# Nanobody edits against the Cfa-acyl carrier protein

The target is the bacterial Cfa-acyl carrier protein.

Target sequence: MKNIENTIIGILIDDLFIGIPRSEIETDINMRDGLGLDSLGFSELRAQCEYAFNIKIEDEYFTPQYFDSIQTLTKLTSELILESNKQGENQ

Starting nanobody, numbered sequentially rather than by an antibody scheme: QLQLVESGGGLVQAGGSLRLSCTASGSNYPMGWFRQGPGKEREFVAVINWRGSFTYYVDSVKGRFTISRDNAKNTLYLQMNSLKSEDTAVYYCAAGRSMSLRSFAYWGKGTRVTVSS

Folding the sequences together gives this model.
């Protein structure tokens, strides 16, 4: 969870250039209103999370509820990682 | 200050191709192409992040246009294939402070593309 959260914060700072100091990023506030993301920013965030965690974020999960905050996205990402590991579960 | 100079515009028949170029005085910016057709508001066409690893297109150009960049040459490109008359516009190179369409603050003077039927 904390490792996933830190990776997401890194994407926001280093790839999206949100312009907010790391110490001022609140992980529980709305990313659109609080961090200034728009449709372009959310589309890149989705793609970068998929790459960083080797997961697929299907359109049904690409919603304001799941992408509300860094915390909600971290939770979704954690759940998708667990689902991916179960699919590879044999032997 | 960041300076942006477009080139490559011209007259082309429908179904044809053009490649637009934009030289920048720096390279660590998200970049994109926007266009303004006759009597229309300016719209985004394509955006690319500074690494060149993520691209985003308006639906009407997906599969026909390809944005790319060469950071060693500080150059942004737009390959336009299968051109349609509705693609007629002044095309602007732009750079942003972040990956947000509202943050695009640096603009070239534009290059005109005319697609004849």
């Amino acid at each position: 969870m904390k490792n996933i959260e830190n990776t997401i914060i890194g994407i926001l700072i280093d790839d999206l250039f949100i312009g907010i100091p790391r110490s001022e990023i609140e992980t529980d506030i709305n990313m659109r209103d609080g961090l200034g993301l728009d449709s372009l920013g959310f589309s890149e965030l989705r793609a970068q999370c998929e790459y960083a965690f080797n997961i697929k974020i299907e359109d049904e999960y690409f919603t304001p509820q799941y992408f509300d905050s860094i915390q909600t996205l971290t939770k979704l990402t954690s759940e998708l990682i667990l689902e991916s590991n179960k699919q590879g579960e044999n032997q | 200050q960041l300076q942006l100079v477009e080139s490559g515009g011209g007259l082309v028949q429908a179904g044809g191709s053009l490649r637009l170029s934009c030289t920048a005085s720096g390279s660590n910016y998200p970049m994109g192409w926007f266009r303004q057709g006759p009597g229309k508001e300016r719209e985004f066409v394509a955006v690319i992040n500074w690494r060149g690893s993520f691209t985003y297109y308006v639906d009407s150009v997906k599969g026909r246009f390809t944005i790319s960049r060469d950071n060693a040459k500080n150059t942004l490109y737009l390959q336009m294939n299968s051109l349609k008359s509705e693609d007629t516009a002044v095309y602007y190179c732009a750079a942003g402070r972040s990956m947000s369409l509202r943050s695009f603050a640096y603009w070239g003077k534009g290059t005109r593309v005319t697609v004849s039927s």

Every structure here is computed, and every statement about binding is inferred from those models rather than measured.

## M99F

The M99F edit, in the binder's CDR3, gives far lower predicted affinity than the starting design. Met99 makes a backbone-to-backbone hydrogen bond with target Leu16 and rests against target Leu16, Leu40 and Glu44. With phenylalanine, the binder cannot be placed reliably on the target. A rigid ring probably does not fit where the flexible methionine chain does, and Met99 stays.

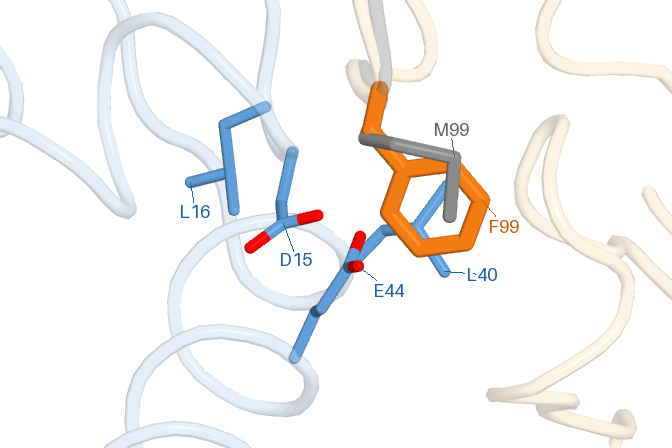
M99F is shown with the old side chain in gray, the new one in orange, and target Asp15, Leu16, Leu40 and Glu44 in blue. Throughout, dashed lines are the polar contacts of just the one model drawn; the discussion ignores those that don't recur across predictions.

## W50V

Predicted affinity is lower with W50V, in CDR2. Binder Trp50 lies against Phe17 in a target loop, and valine still touches the same residue. The smaller side chain presumably covers less of the aromatic ring than the broad indole does. The starting design remains the best design so far.

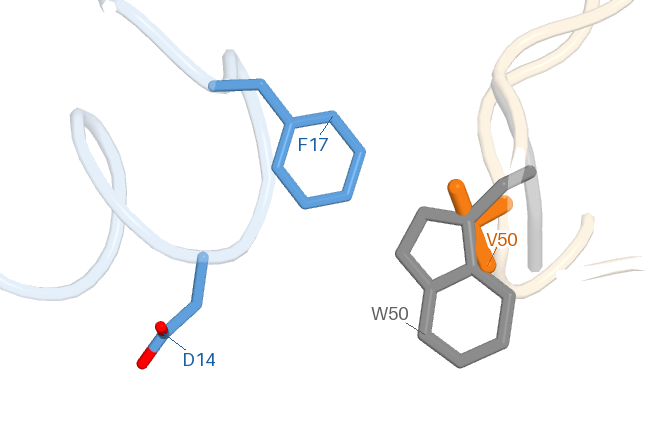
W50V is shown beside target Asp14 and Phe17.

## S98R

The S98R variant has much lower predicted affinity. Binder Ser98, in CDR3, sits against target Phe17, whereas the arginine variant has no dependable binding mode. A long, charged side chain may be too large for this spot beside a hydrophobic ring, and the edit is dropped.

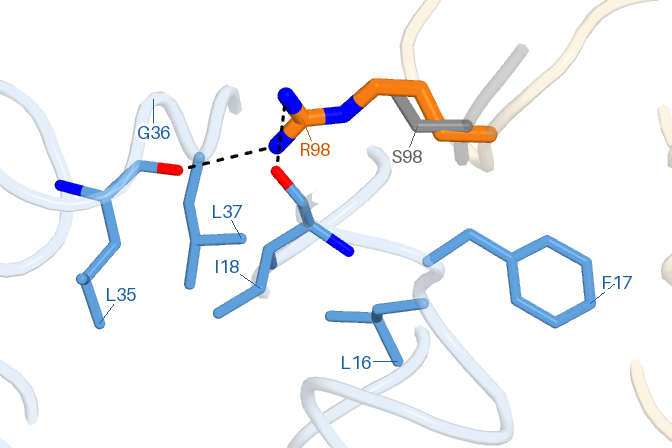
S98R is shown with nearby target residues, including Leu16, Phe17 and Gly36.

## N49H

With N49H, predicted affinity is far lower. Asn49, in the binder's CDR2, hydrogen bonds to Glu44 on a target helix, but the histidine variant yields no trustworthy complex. Histidine can also donate a hydrogen bond, so the likely difficulty is the size or geometry of its ring. Asn49 is retained.

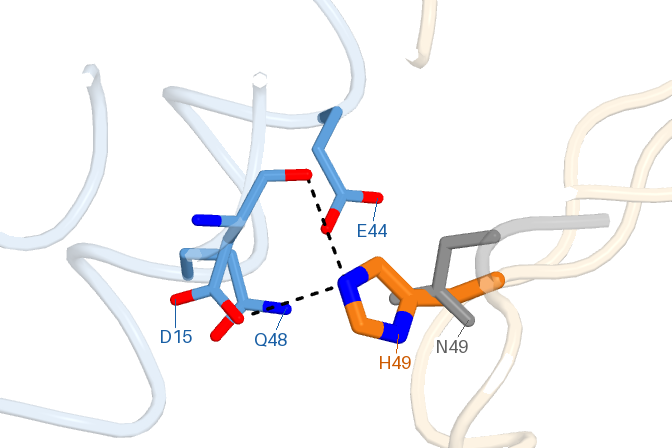
N49H is shown with target Asp15, Glu44 and Gln48.

## N28G

The CDR1 edit N28G gives higher predicted affinity than the starting design. Binder residue 28 only grazes target Phe17, whether it is asparagine or glycine, so direct contacts do not explain the gain. Glycine may let the loop adopt a more favorable backbone shape. This variant becomes the best design so far.

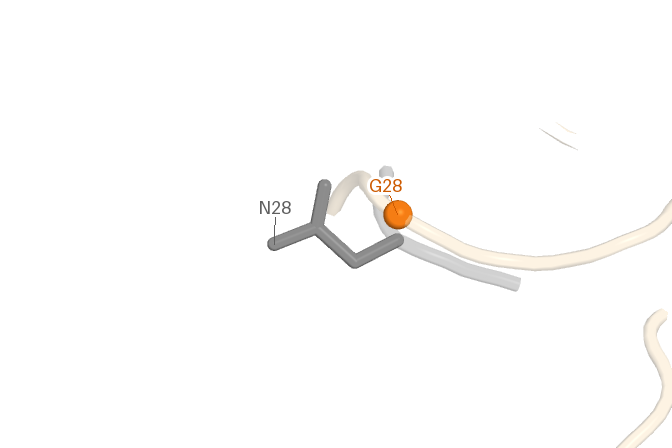
N28G is shown with no target residue close enough to be drawn.

## R97T

Adding R97T to the N28G design makes predicted affinity higher again. Both arginine and threonine at this CDR3 position have only marginal contact with target Phe17. The cause is therefore unclear, although a short, branched side chain could help set the shape of the loop that carries binder Ser98 and Met99. R97T is carried forward with N28G.

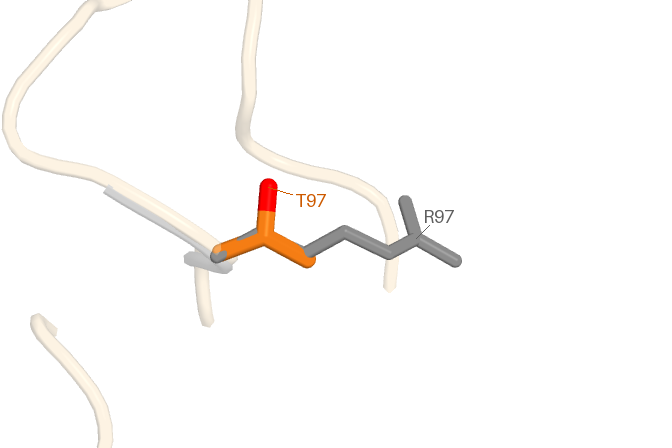
R97T is shown on the binder, with no target residue near enough to include.

## F54S

Predicted affinity is higher with F54S, in CDR2. Binder Phe54 lies across Ser43, Glu44 and Ala47 on the target helix, and serine replaces that packing with a hydrogen bond to Glu44. Binder Tyr56 also gains contacts, now resting on target Glu44 and hydrogen bonding to both its side chain and its backbone.

A small hydroxyl group plausibly suits the carboxylate better than a phenyl ring does, while leaving room for the tyrosine. The best design so far now carries N28G, F54S and R97T.

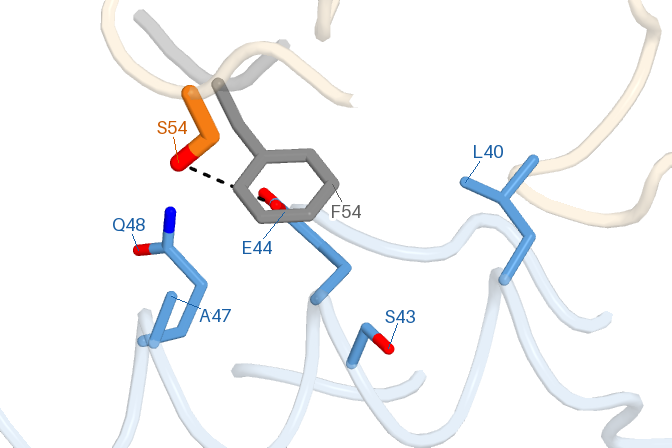
F54S is shown with target Leu40, Ser43, Glu44, Ala47 and Gln48.

## R102S

R102S leaves predicted affinity essentially unchanged. Binder Arg102, in CDR3, only brushes target Asp38, as does the serine that replaces it. Although arginine and aspartate carry opposite charges, this peripheral pairing seems to contribute little. The edit is not adopted.

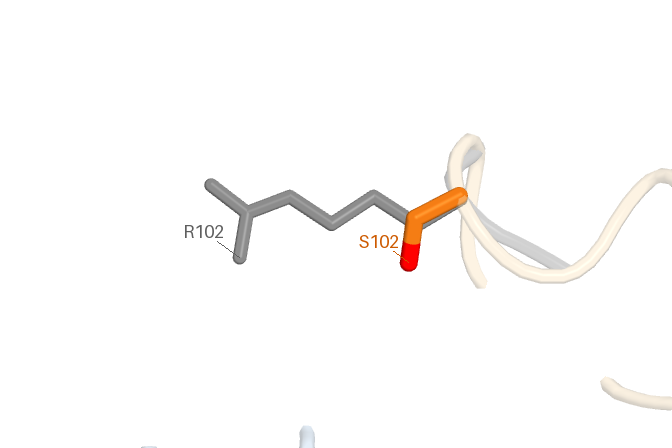
R102S is shown without target residues, as none lies close enough.

## G28W

Returning to CDR1, G28W gives far lower predicted affinity than the best design so far. Binder Gly28 hardly reaches target Phe17, and with tryptophan the binder's placement becomes uncertain. Together with N28G, this suggests that small size or backbone freedom matters more here than added contact surface. Gly28 is kept.

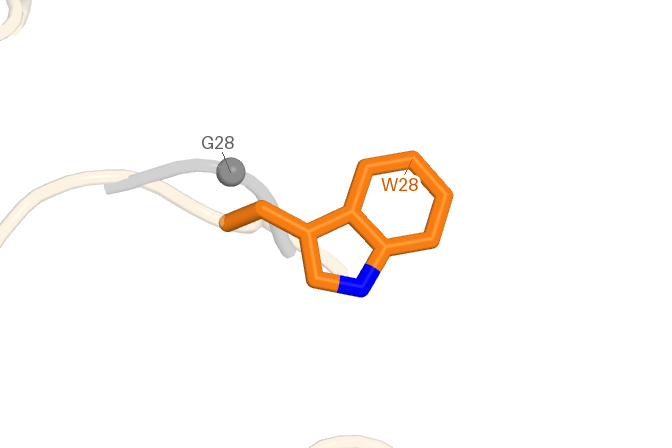
G28W is laid onto the earlier design's pose, with no target residue close enough to be drawn.

## T97D

Predicted affinity is much lower for T97D. Binder Thr97 makes only glancing contact with target Phe17, and the aspartate variant has no reliable docked arrangement to examine. The added negative charge may be repelled by an acidic site that includes target Asp14, Asp15, Asp38 and Glu44, or it may disturb CDR3 itself. Thr97 stays.

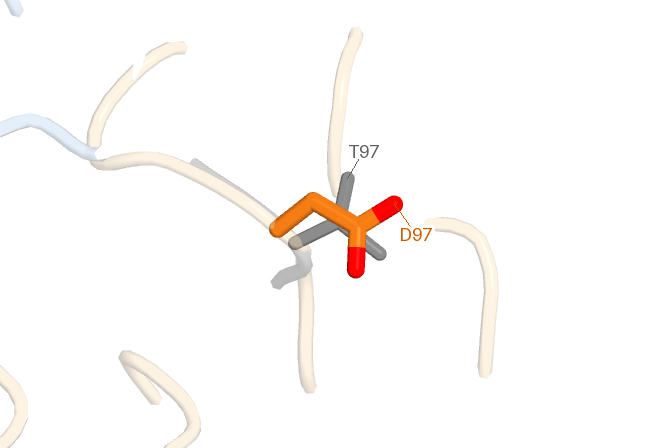
T97D is shown on the binder, with no target residue within drawing range.

## S98I

The S98I edit results in far lower predicted affinity. Binder Ser98 contacts target Phe17, which might seem a good partner for isoleucine, yet the variant cannot be positioned with confidence. Since both a charged and a hydrophobic replacement fare badly, limited room is the simplest shared explanation. Serine is retained.

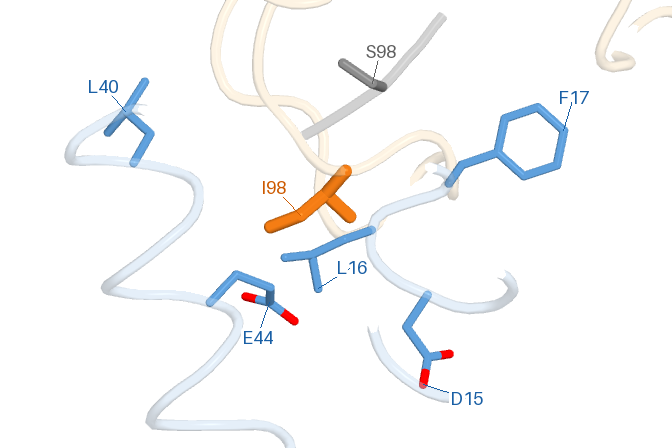
S98I is shown among target Asp15, Leu16, Phe17, Leu40 and Glu44.

## S54R

With S54R, predicted affinity is much lower. Binder Ser54 hydrogen bonds to target Glu44, whereas arginine lies against Glu44 and Ala47 with neither that bond nor a salt bridge. Its contacts resemble those of the original phenylalanine, which suggests that a complementary charge does not help when the side chain is too long to use it. The edit is discarded.

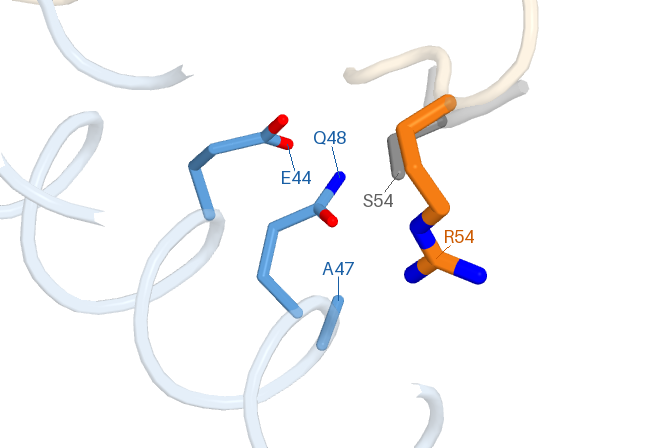
S54R is shown beside target Glu44, Ala47 and Gln48.

## S54T

The S54T variant has about the same predicted affinity as the best design so far. Threonine preserves the hydrogen bond that serine makes to target Glu44 and adds some packing against the same residue. The extra methyl group brings no evident benefit, consistent with a short hydroxyl side chain being the useful feature. Ser54 remains in place.

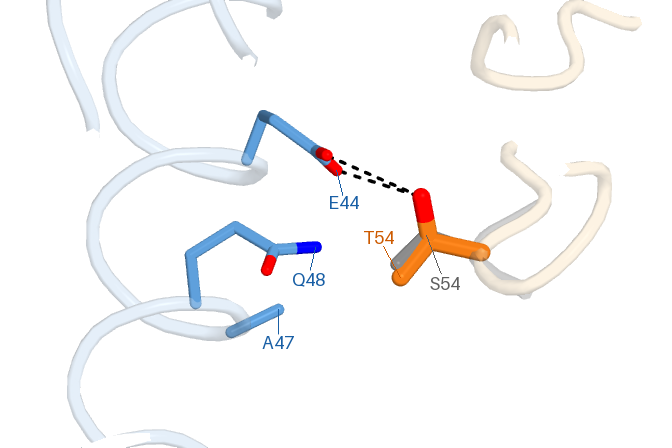
S54T is shown next to target Glu44, Ala47 and Gln48.

## Y56D

Y56D, at the end of CDR2, makes predicted affinity far lower. Binder Tyr56 covers target Leu40, Ser43 and Glu44 and hydrogen bonds to the side chain and backbone of Glu44. No convincing complex emerges with aspartate. The edit removes the ring and would put a negative charge near the target's carboxylate, and either could be costly. Tyr56 is kept.

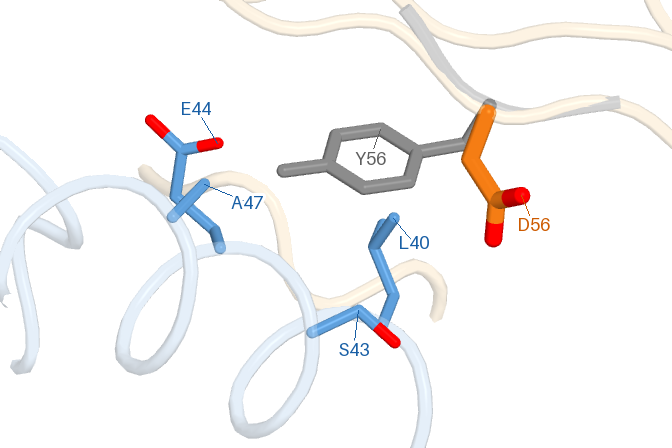
Y56D is laid onto the earlier design's pose, with target Leu40, Ser43, Glu44 and Ala47.

## L101F

Higher predicted affinity follows from L101F, in CDR3. Binder Leu101 hydrogen bonds through its backbone to target Asp38 and leans on target Leu40, and phenylalanine keeps both interactions. The partners are unchanged, so they do not account for the gain, but the larger ring may cover hydrophobic Leu40 more fully. L101F joins N28G, F54S and R97T in the best design so far.

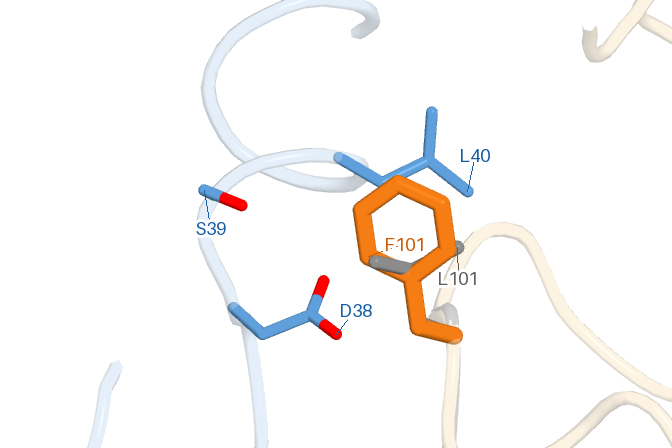
L101F is shown with target Asp38, Ser39 and Leu40.

## Y56M

Predicted affinity is far lower with Y56M. Binder Tyr56 touches target Leu40, Ser43 and Glu44 and hydrogen bonds to Glu44, while the methionine variant has no well-defined position on the target. Methionine is uncharged, so repulsion alone cannot explain both results at this position. The tyrosine's combination of ring and hydroxyl is more likely what matters, and the edit is dropped.

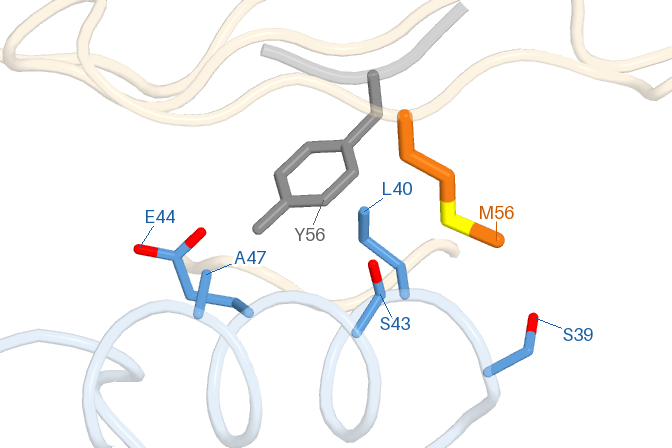
Y56M is shown with target Ser39, Leu40, Ser43, Glu44 and Ala47.

## The design with N28G, F54S, R97T and L101F

The best design overall carries these four edits. Its predicted affinity is far higher than that of the starting design, and its interface is modelled with confidence.

Final sequence: QLQLVESGGGLVQAGGSLRLSCTASGSGYPMGWFRQGPGKEREFVAVINWRGSSTYYVDSVKGRFTISRDNAKNTLYLQMNSLKSEDTAVYYCAAGTSMSFRSFAYWGKGTRVTVSS

Besides the new contacts with target Glu44, the final model has a hydrogen bond from binder Trp50 to the backbone of target Asp14, and another between the backbones of binder Met99 and target Gly41. Neither can be assigned to a particular edit.

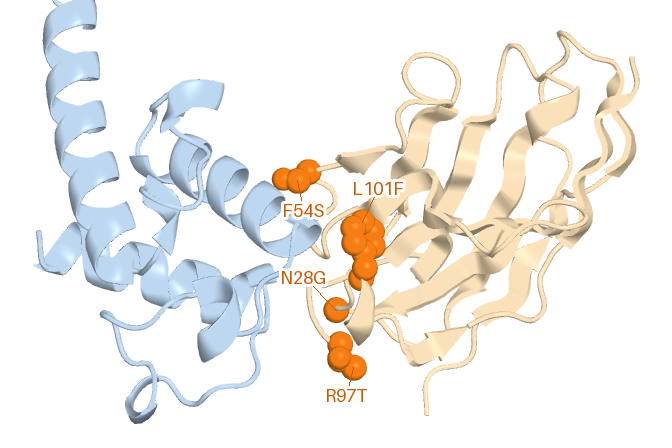
The whole final complex is shown with the target in pale blue, the binder in pale orange, and the side chains that differ from the start as orange spheres.

## What the predictions favor against this target

Around target Glu44, the predictions favor well-fitted hydrogen bond donors on the binder: asparagine at 49, serine or threonine at 54, and tyrosine at 56. Target Leu16, Phe17 and Leu40 are best met by hydrophobic side chains of particular shapes, namely broad Trp50, flexible Met99 and aromatic Phe101, with small Ser98 beside them. At the edge of the interface, binder Gly28 and Thr97 are preferred, possibly for their effects on loop shape, while position 102 accepts arginine or serine.

Other contacts appear in both the starting and final models but are not tested by any edit. Binder Arg51 forms a salt bridge with target Asp15, binder Ser100 hydrogen bonds to target Asp38, and binder Pro30 and Val47 touch target Phe17 and Leu40, respectively.

On the binder, the predictions argue against bulky side chains at 28, 54 and 98, against histidine at 49 or phenylalanine at 99, against aspartate at 56 or 97, and against giving up the aromatic side chains of Trp50 and Tyr56.